The target was an AtuA-like ferredoxin-fold domain-containing protein from Ignavibacteria.

Target sequence: MKKIKLIEFTHARSGDKGDAANVGVIAFTRQGYTIIDKYLTVDRVKQYFDGICLGDVIRYELPNLNALNFILNNTLGGGGTVSTKLDAQGKTLASAILGLEIEIEDKELNLLTLESPEHD

Starting minibinder: PTAAERMRALDRYKAVMISPEGEEVLLVAEKIGKLRHRLTVTRGRRVLVELIRVNLPPERQTDPDAFERDLNRQMLAVVVDNHDEIMAPDN

All structures and binding effects described here were predicted by a model, not measured in experiments.

Trial 1 made the change R73L in the binder's second helix, where R73 lay against target H11 and I26. The variant was predicted to bind far more tightly than the start and became the incumbent. L73 kept both partners, and the binder's first strand gained contacts with target Y60 and N64, including a backbone hydrogen bond from V16 to N64. Leucine probably suited the nonpolar surface around I26 better than a long, charged side chain.

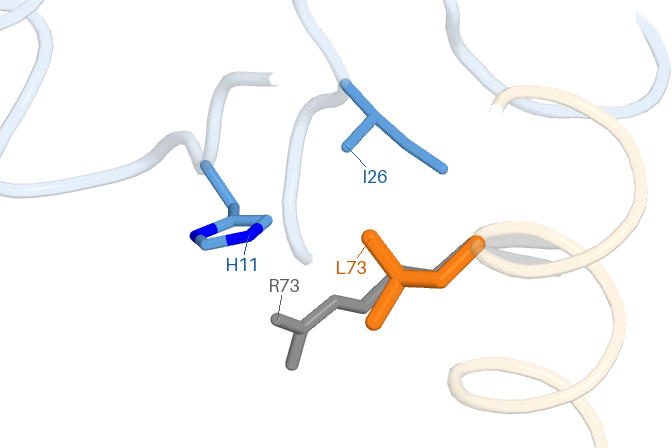
R73L beside target H11 and I26, with the old side chain in gray, the new one in orange and target residues in blue. Only one of the repeated predictions is pictured each time, with dashes for its possible hydrogen bonds; the description keeps to bonds found in a majority of the models.

Trial 2 tried L76Q/A77D in the same helix, where L76 covered target G24, I26 and A67, and A77 touched target R13. The pair was predicted to impair binding. Q76 retained only I26, and although D77 formed a salt bridge with R13, binder D81 lost its own. The design may have given up hydrophobic packing while merely trading one salt bridge for another.

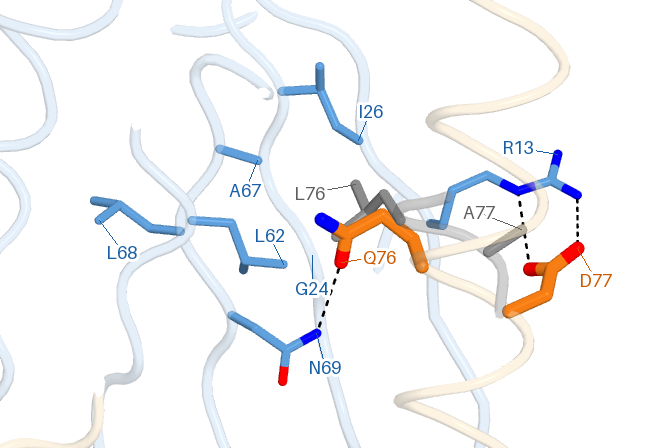
L76Q/A77D with target R13, G24, I26 and A67.

Trial 3 combined Y13F/L27I. Y13, in the first strand, hydrogen-bonded to the backbone of target N64, while L27, in the second, only grazed target L62. This design was predicted to bind much more weakly. F13 rested against target N64 and L65 without the hydroxyl needed for that bond, and I27 remained peripheral. Backbone hydrogen bonds from binder V16 and I18 to target N64 and E61 also disappeared, suggesting a loosened first strand, though neither change could be blamed individually.

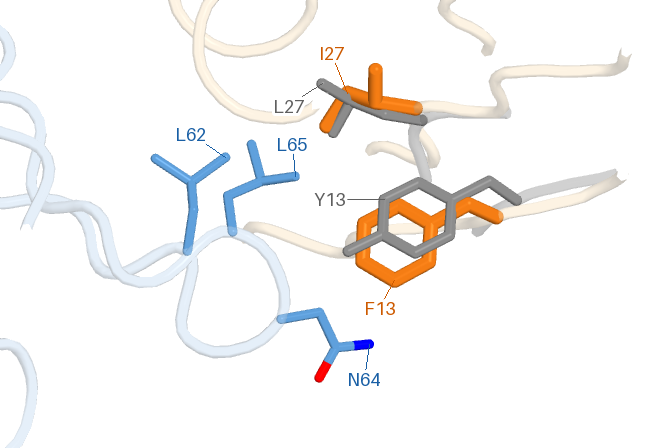
Y13F/L27I near target L62, N64 and L65.

Trial 4 introduced H83K late in the second helix, where the histidine met target N22 and I71. Binding was predicted to stay about the same, and the incumbent stood. K83 kept both contacts and added a hydrogen bond to the backbone of target K17, a gain perhaps offset by the cost of holding a flexible lysine still.

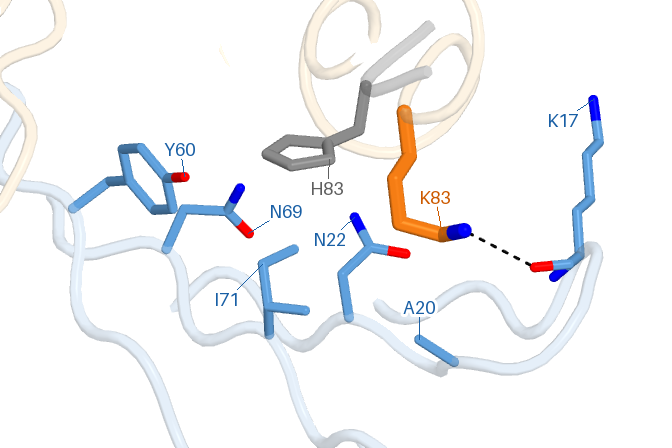
H83K among target K17, N22, Y60 and I71.

Trial 5, Y13L, replaced the tyrosine bonded to the target's N64 backbone. The variant was predicted to bind about as tightly as the incumbent and was not kept. L13 merely brushed target L65. The tyrosine's hydrogen bond therefore looked dispensable, and its loss alone was unlikely to explain trial 3.

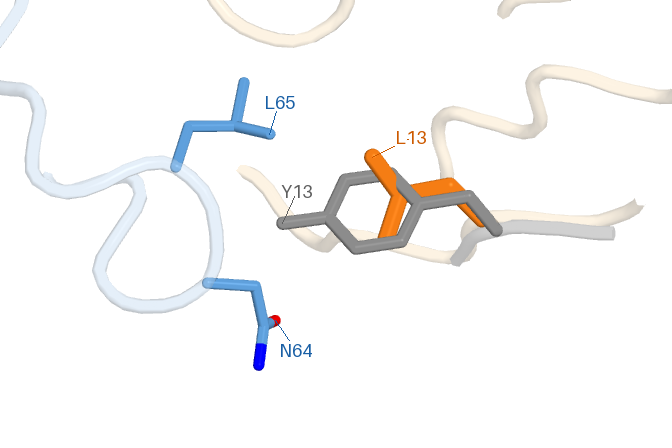
Y13L next to target N64 and L65.

Trial 6 paired A15F/L76I. A15, in the first strand, sat against target N64 and L65, and L76 against target G24, I26 and A67. Together the changes were predicted to impair binding. F15 kept the same partners, while I76 lost G24 and picked up target L62 and L65. Binder P20 and N72 lost touch with target R59 and L65, respectively. Either the bulky ring or isoleucine's branching near the backbone could have disturbed the fit.

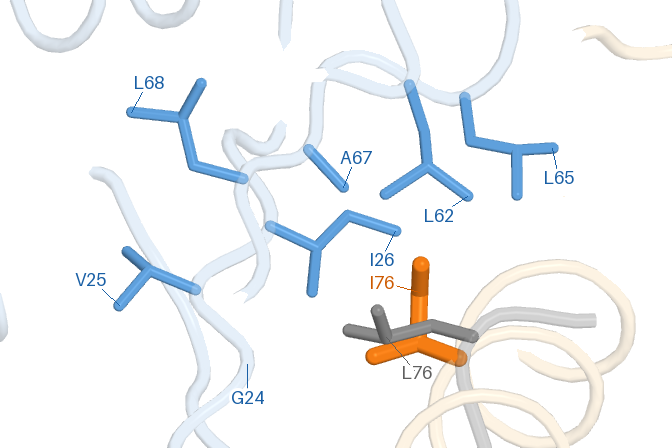
L76I with target G24, I26, L62, L65 and A67.

Trial 7 tested S19R/A77G, altering a first-strand serine that touched target Y60 and the helical alanine beside target R13. The result was predicted to bind far more weakly. R19 found no lasting partner, G77 scarcely reached R13, and binder I18 lost its hold on target E61 and P63. Arginine may have fitted poorly at the strand's end, and glycine tends to destabilize helices, but the two effects were not separated.

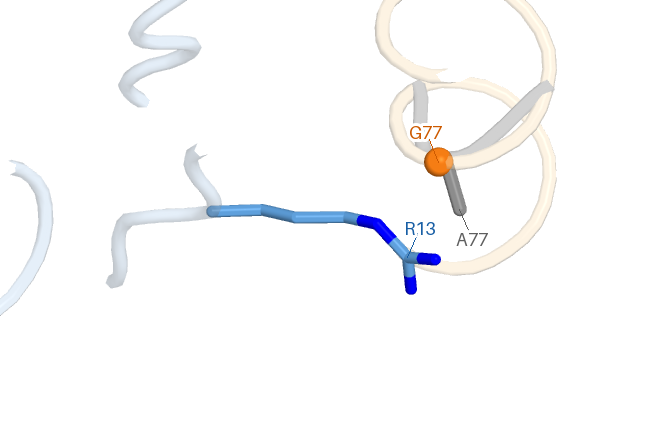
A77G beside target R13.

Trial 8 made two changes in the second helix, N72L/V79R, at residues that contacted target L65 and N69, respectively. They were predicted to impair binding severely. The binder could not be placed reliably, so no new contacts could be read. Forcing a large charged group into valine's space was a plausible cause, although V79R was never tried alone.

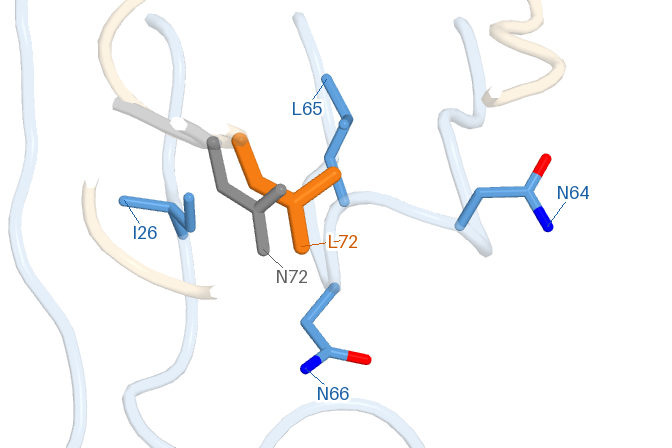
N72L laid onto the earlier design's pose, near target I26, N64, L65 and N66.

Trial 9, N72A, shortened the asparagine that leaned on target L65. It was predicted to leave binding essentially unchanged, so the incumbent stayed. A72 still reached L65, and the backbone of binder K14 gained a hydrogen bond to target N64. The asparagine's polar amide apparently contributed little.

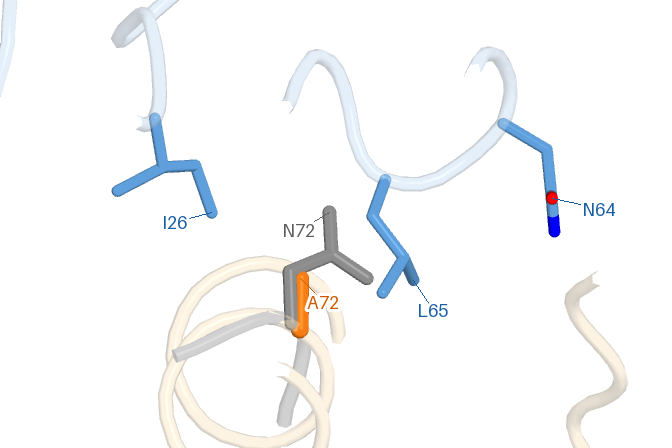
N72A with target I26, N64 and L65.

Trial 10 placed L76K over target G24, I26 and A67, the patch that the leucine had covered. The design was predicted to bind much more weakly, and no dependable bound arrangement emerged. Burying a charge against this nonpolar surface was probably costly. A preference for leucine here also agreed with trials 2 and 6.

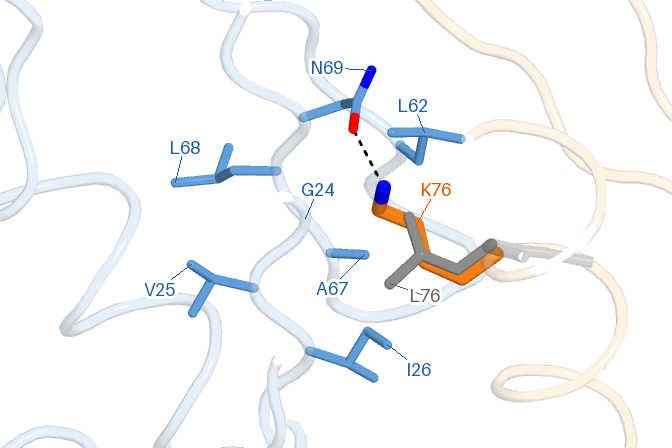
L76K and target G24, I26, L62 and A67.

Trial 11 turned to the first strand with I18D. I18 shared a backbone-to-backbone hydrogen bond with target E61 and packed against target P63. The change was predicted to impair binding greatly. D18 lost both interactions and only skimmed target Y60, while binder A15, V16 and S19 also lost contacts. The isoleucine side chain may have helped position the backbone for pairing with the target's strand.

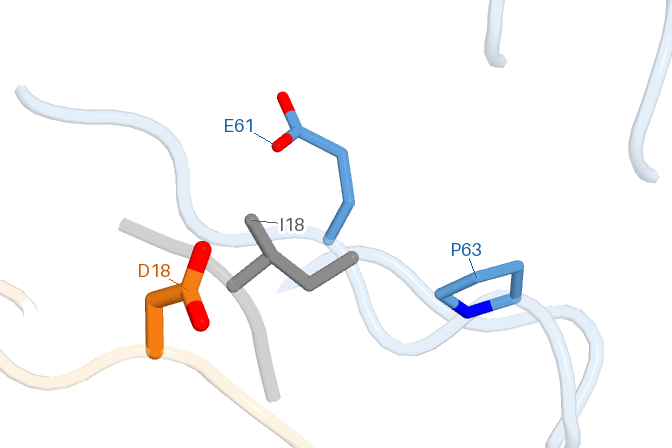
I18D beside target E61 and P63.

Trial 12 tried M75Y/V80D in the second helix. M75 touched target L65, while V80 lay against target R13 and S14 and had a backbone hydrogen bond with target N22. This variant was predicted to bind far more weakly, and its placement was too uncertain to assign contacts. Aspartate may have been poorly tolerated in valine's packed site despite the nearby R13, or tyrosine may have crowded L65.

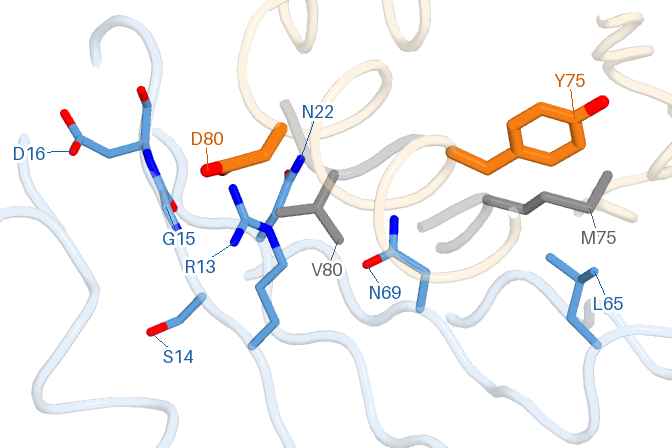
M75Y/V80D with target R13, S14, N22 and L65.

Trial 13, I18A, trimmed the residue that engaged target E61 and P63. It was predicted to impair binding sharply. A18 made only glancing contact with target Y60, and the same neighboring contacts vanished as with I18D. Because a small neutral residue reproduced the damage, the loss of isoleucine seemed a better explanation for trial 11 than the added charge.

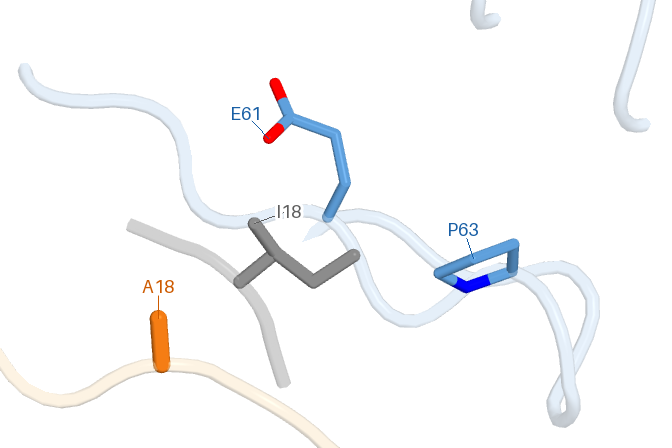
I18A beside target E61 and P63.

Trial 14 made P20I in the loop after the first strand, where proline rested on target I58, R59 and Y60. The design was predicted to bind much more weakly. I20 kept only Y60, and the binder shifted: A15 came away from target N64 and L65, and V16 packed there instead. Proline's rigid ring may have helped set the strand's alignment in a way isoleucine could not.

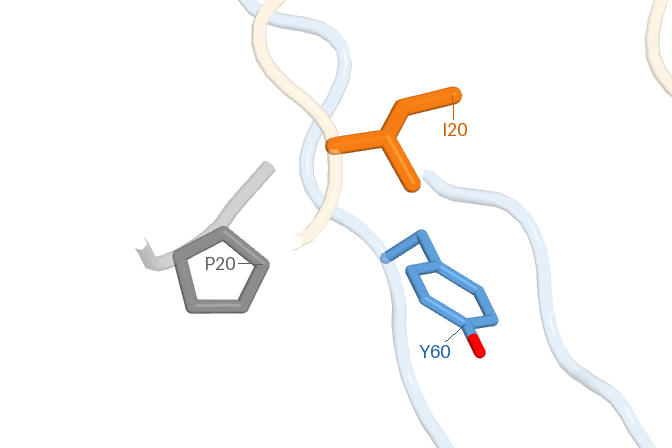
P20I near target Y60, with the old binder laid onto the new pose.

Trial 15, N72F, put an aromatic ring in place of the asparagine next to target L65. It was predicted to improve binding and joined R73L in the incumbent. F72 still met L65, while binder Y13 gained packing against target N64 and L65, and binder V80 against target N22. Since alanine had made no difference, the benefit probably came from a larger nonpolar surface against L65. This also made V79R the likelier culprit in trial 8.

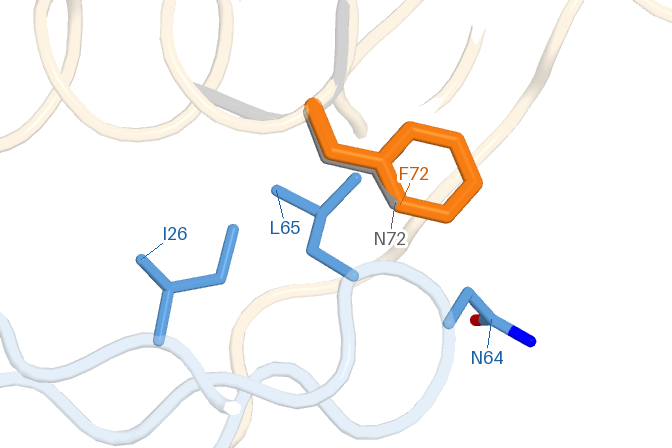
N72F with target I26, N64 and L65.

Trial 16 tested D70Q/Q74R, at second-helix positions that had no persistent contact with the target. The variant was predicted to bind more tightly, and both changes were carried into the incumbent. Q70 still had no steady partner, and R74 sat near target R13, a pairing of like charges that would normally be unfavorable. The contacts did not explain the gain, and neither change was tested separately.

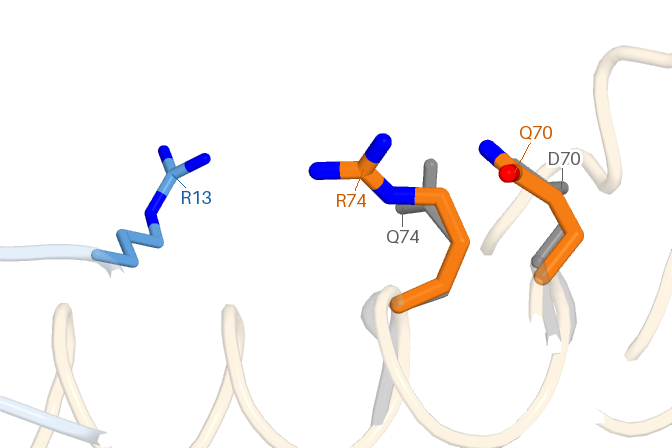
D70Q/Q74R with target R13.

Trial 17 combined I18Y/P20R. In the incumbent, I18 engaged target E61 and P63, and P20 touched target I58 and R59. Binding was predicted to be about as tight as before, and the pair was not adopted. Y18 lost isoleucine's contacts and barely reached target Y60, while R20 lay along target I58 and Y60. Arginine's packing may have compensated, but the contacts gave no clear answer. Neither original residue was indispensable in this combination.

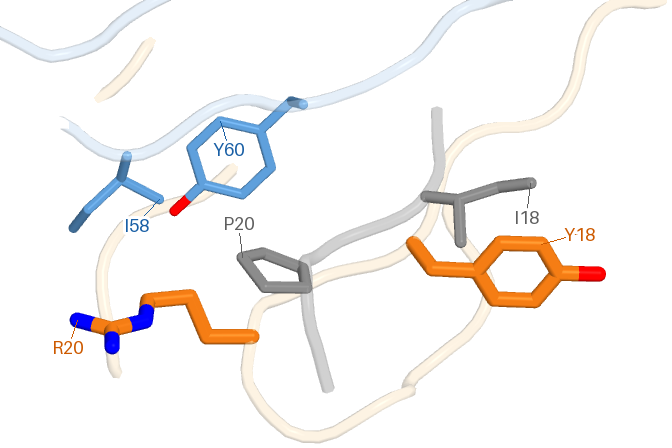
I18Y/P20R near target I58 and Y60, with the old binder laid onto the new pose.

Trial 18, I18L, exchanged the isoleucine at target E61 and P63 for its isomer. The change was predicted to impair binding, and the incumbent remained. L18 lost both interactions and only brushed target Y60, while binder M17 and S19 parted from Y60, and binder P20 from target I58. Hydrophobicity alone was apparently insufficient, and isoleucine's beta branching, which favors strands, may have mattered.

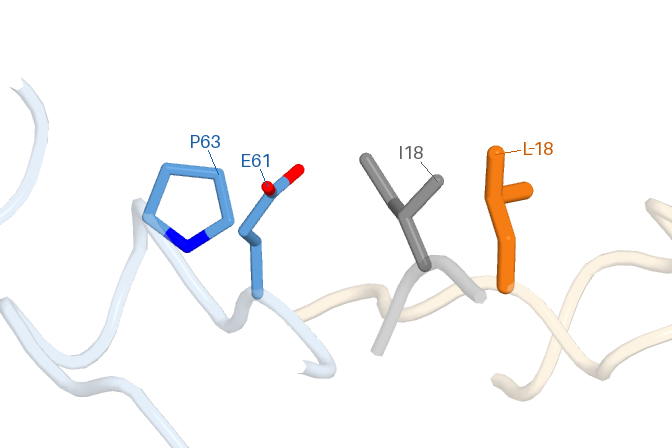
I18L beside target E61 and P63.

The best design overall carried D70Q/N72F/R73L/Q74R. It was predicted to bind far more tightly than the start, with a confidently modelled interface.

Final sequence: PTAAERMRALDRYKAVMISPEGEEVLLVAEKIGKLRHRLTVTRGRRVLVELIRVNLPPERQTDPDAFERQLFLRMLAVVVDNHDEIMAPDN

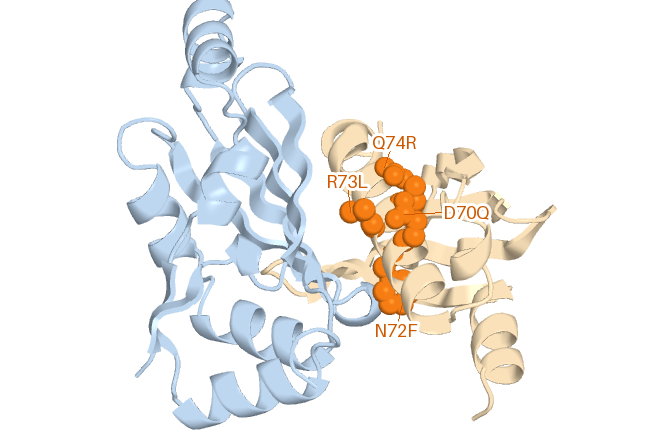
The whole final complex, with the target in pale blue, the binder in pale orange and side chains that differ from the start as orange spheres.

For this target, the predictions favored a binder strand running along target residues 58 to 65, beside a helix with a largely nonpolar contact face. On the helix, they favored leucine at 73, introduced next to target H11 and I26, phenylalanine at 72 against target L65, and leucine at 76 over target G24, I26 and A67. The best design also retained nonpolar M75, A77, V79 and V80, whose replacements were tried only in pairs, and the salt bridge from D81 to target R13. Binder Q70 and R74 helped as a pair for unclear reasons. Along the strand and its following loop, the preferred residues were beta-branched I18 at target E61 and P63 and rigid P20 at target I58 and R59, although Y18 with R20 did about as well.

Binder positions 13 and 83 tolerated leucine and lysine, respectively, and losing or adding a side-chain hydrogen bond in those variants made little predicted difference. The predictions argued against putting charges into the packed helix sites, most clearly at 76 and possibly at 79 and 80, and against single changes at 18 or 20 that loosened or shifted the strand.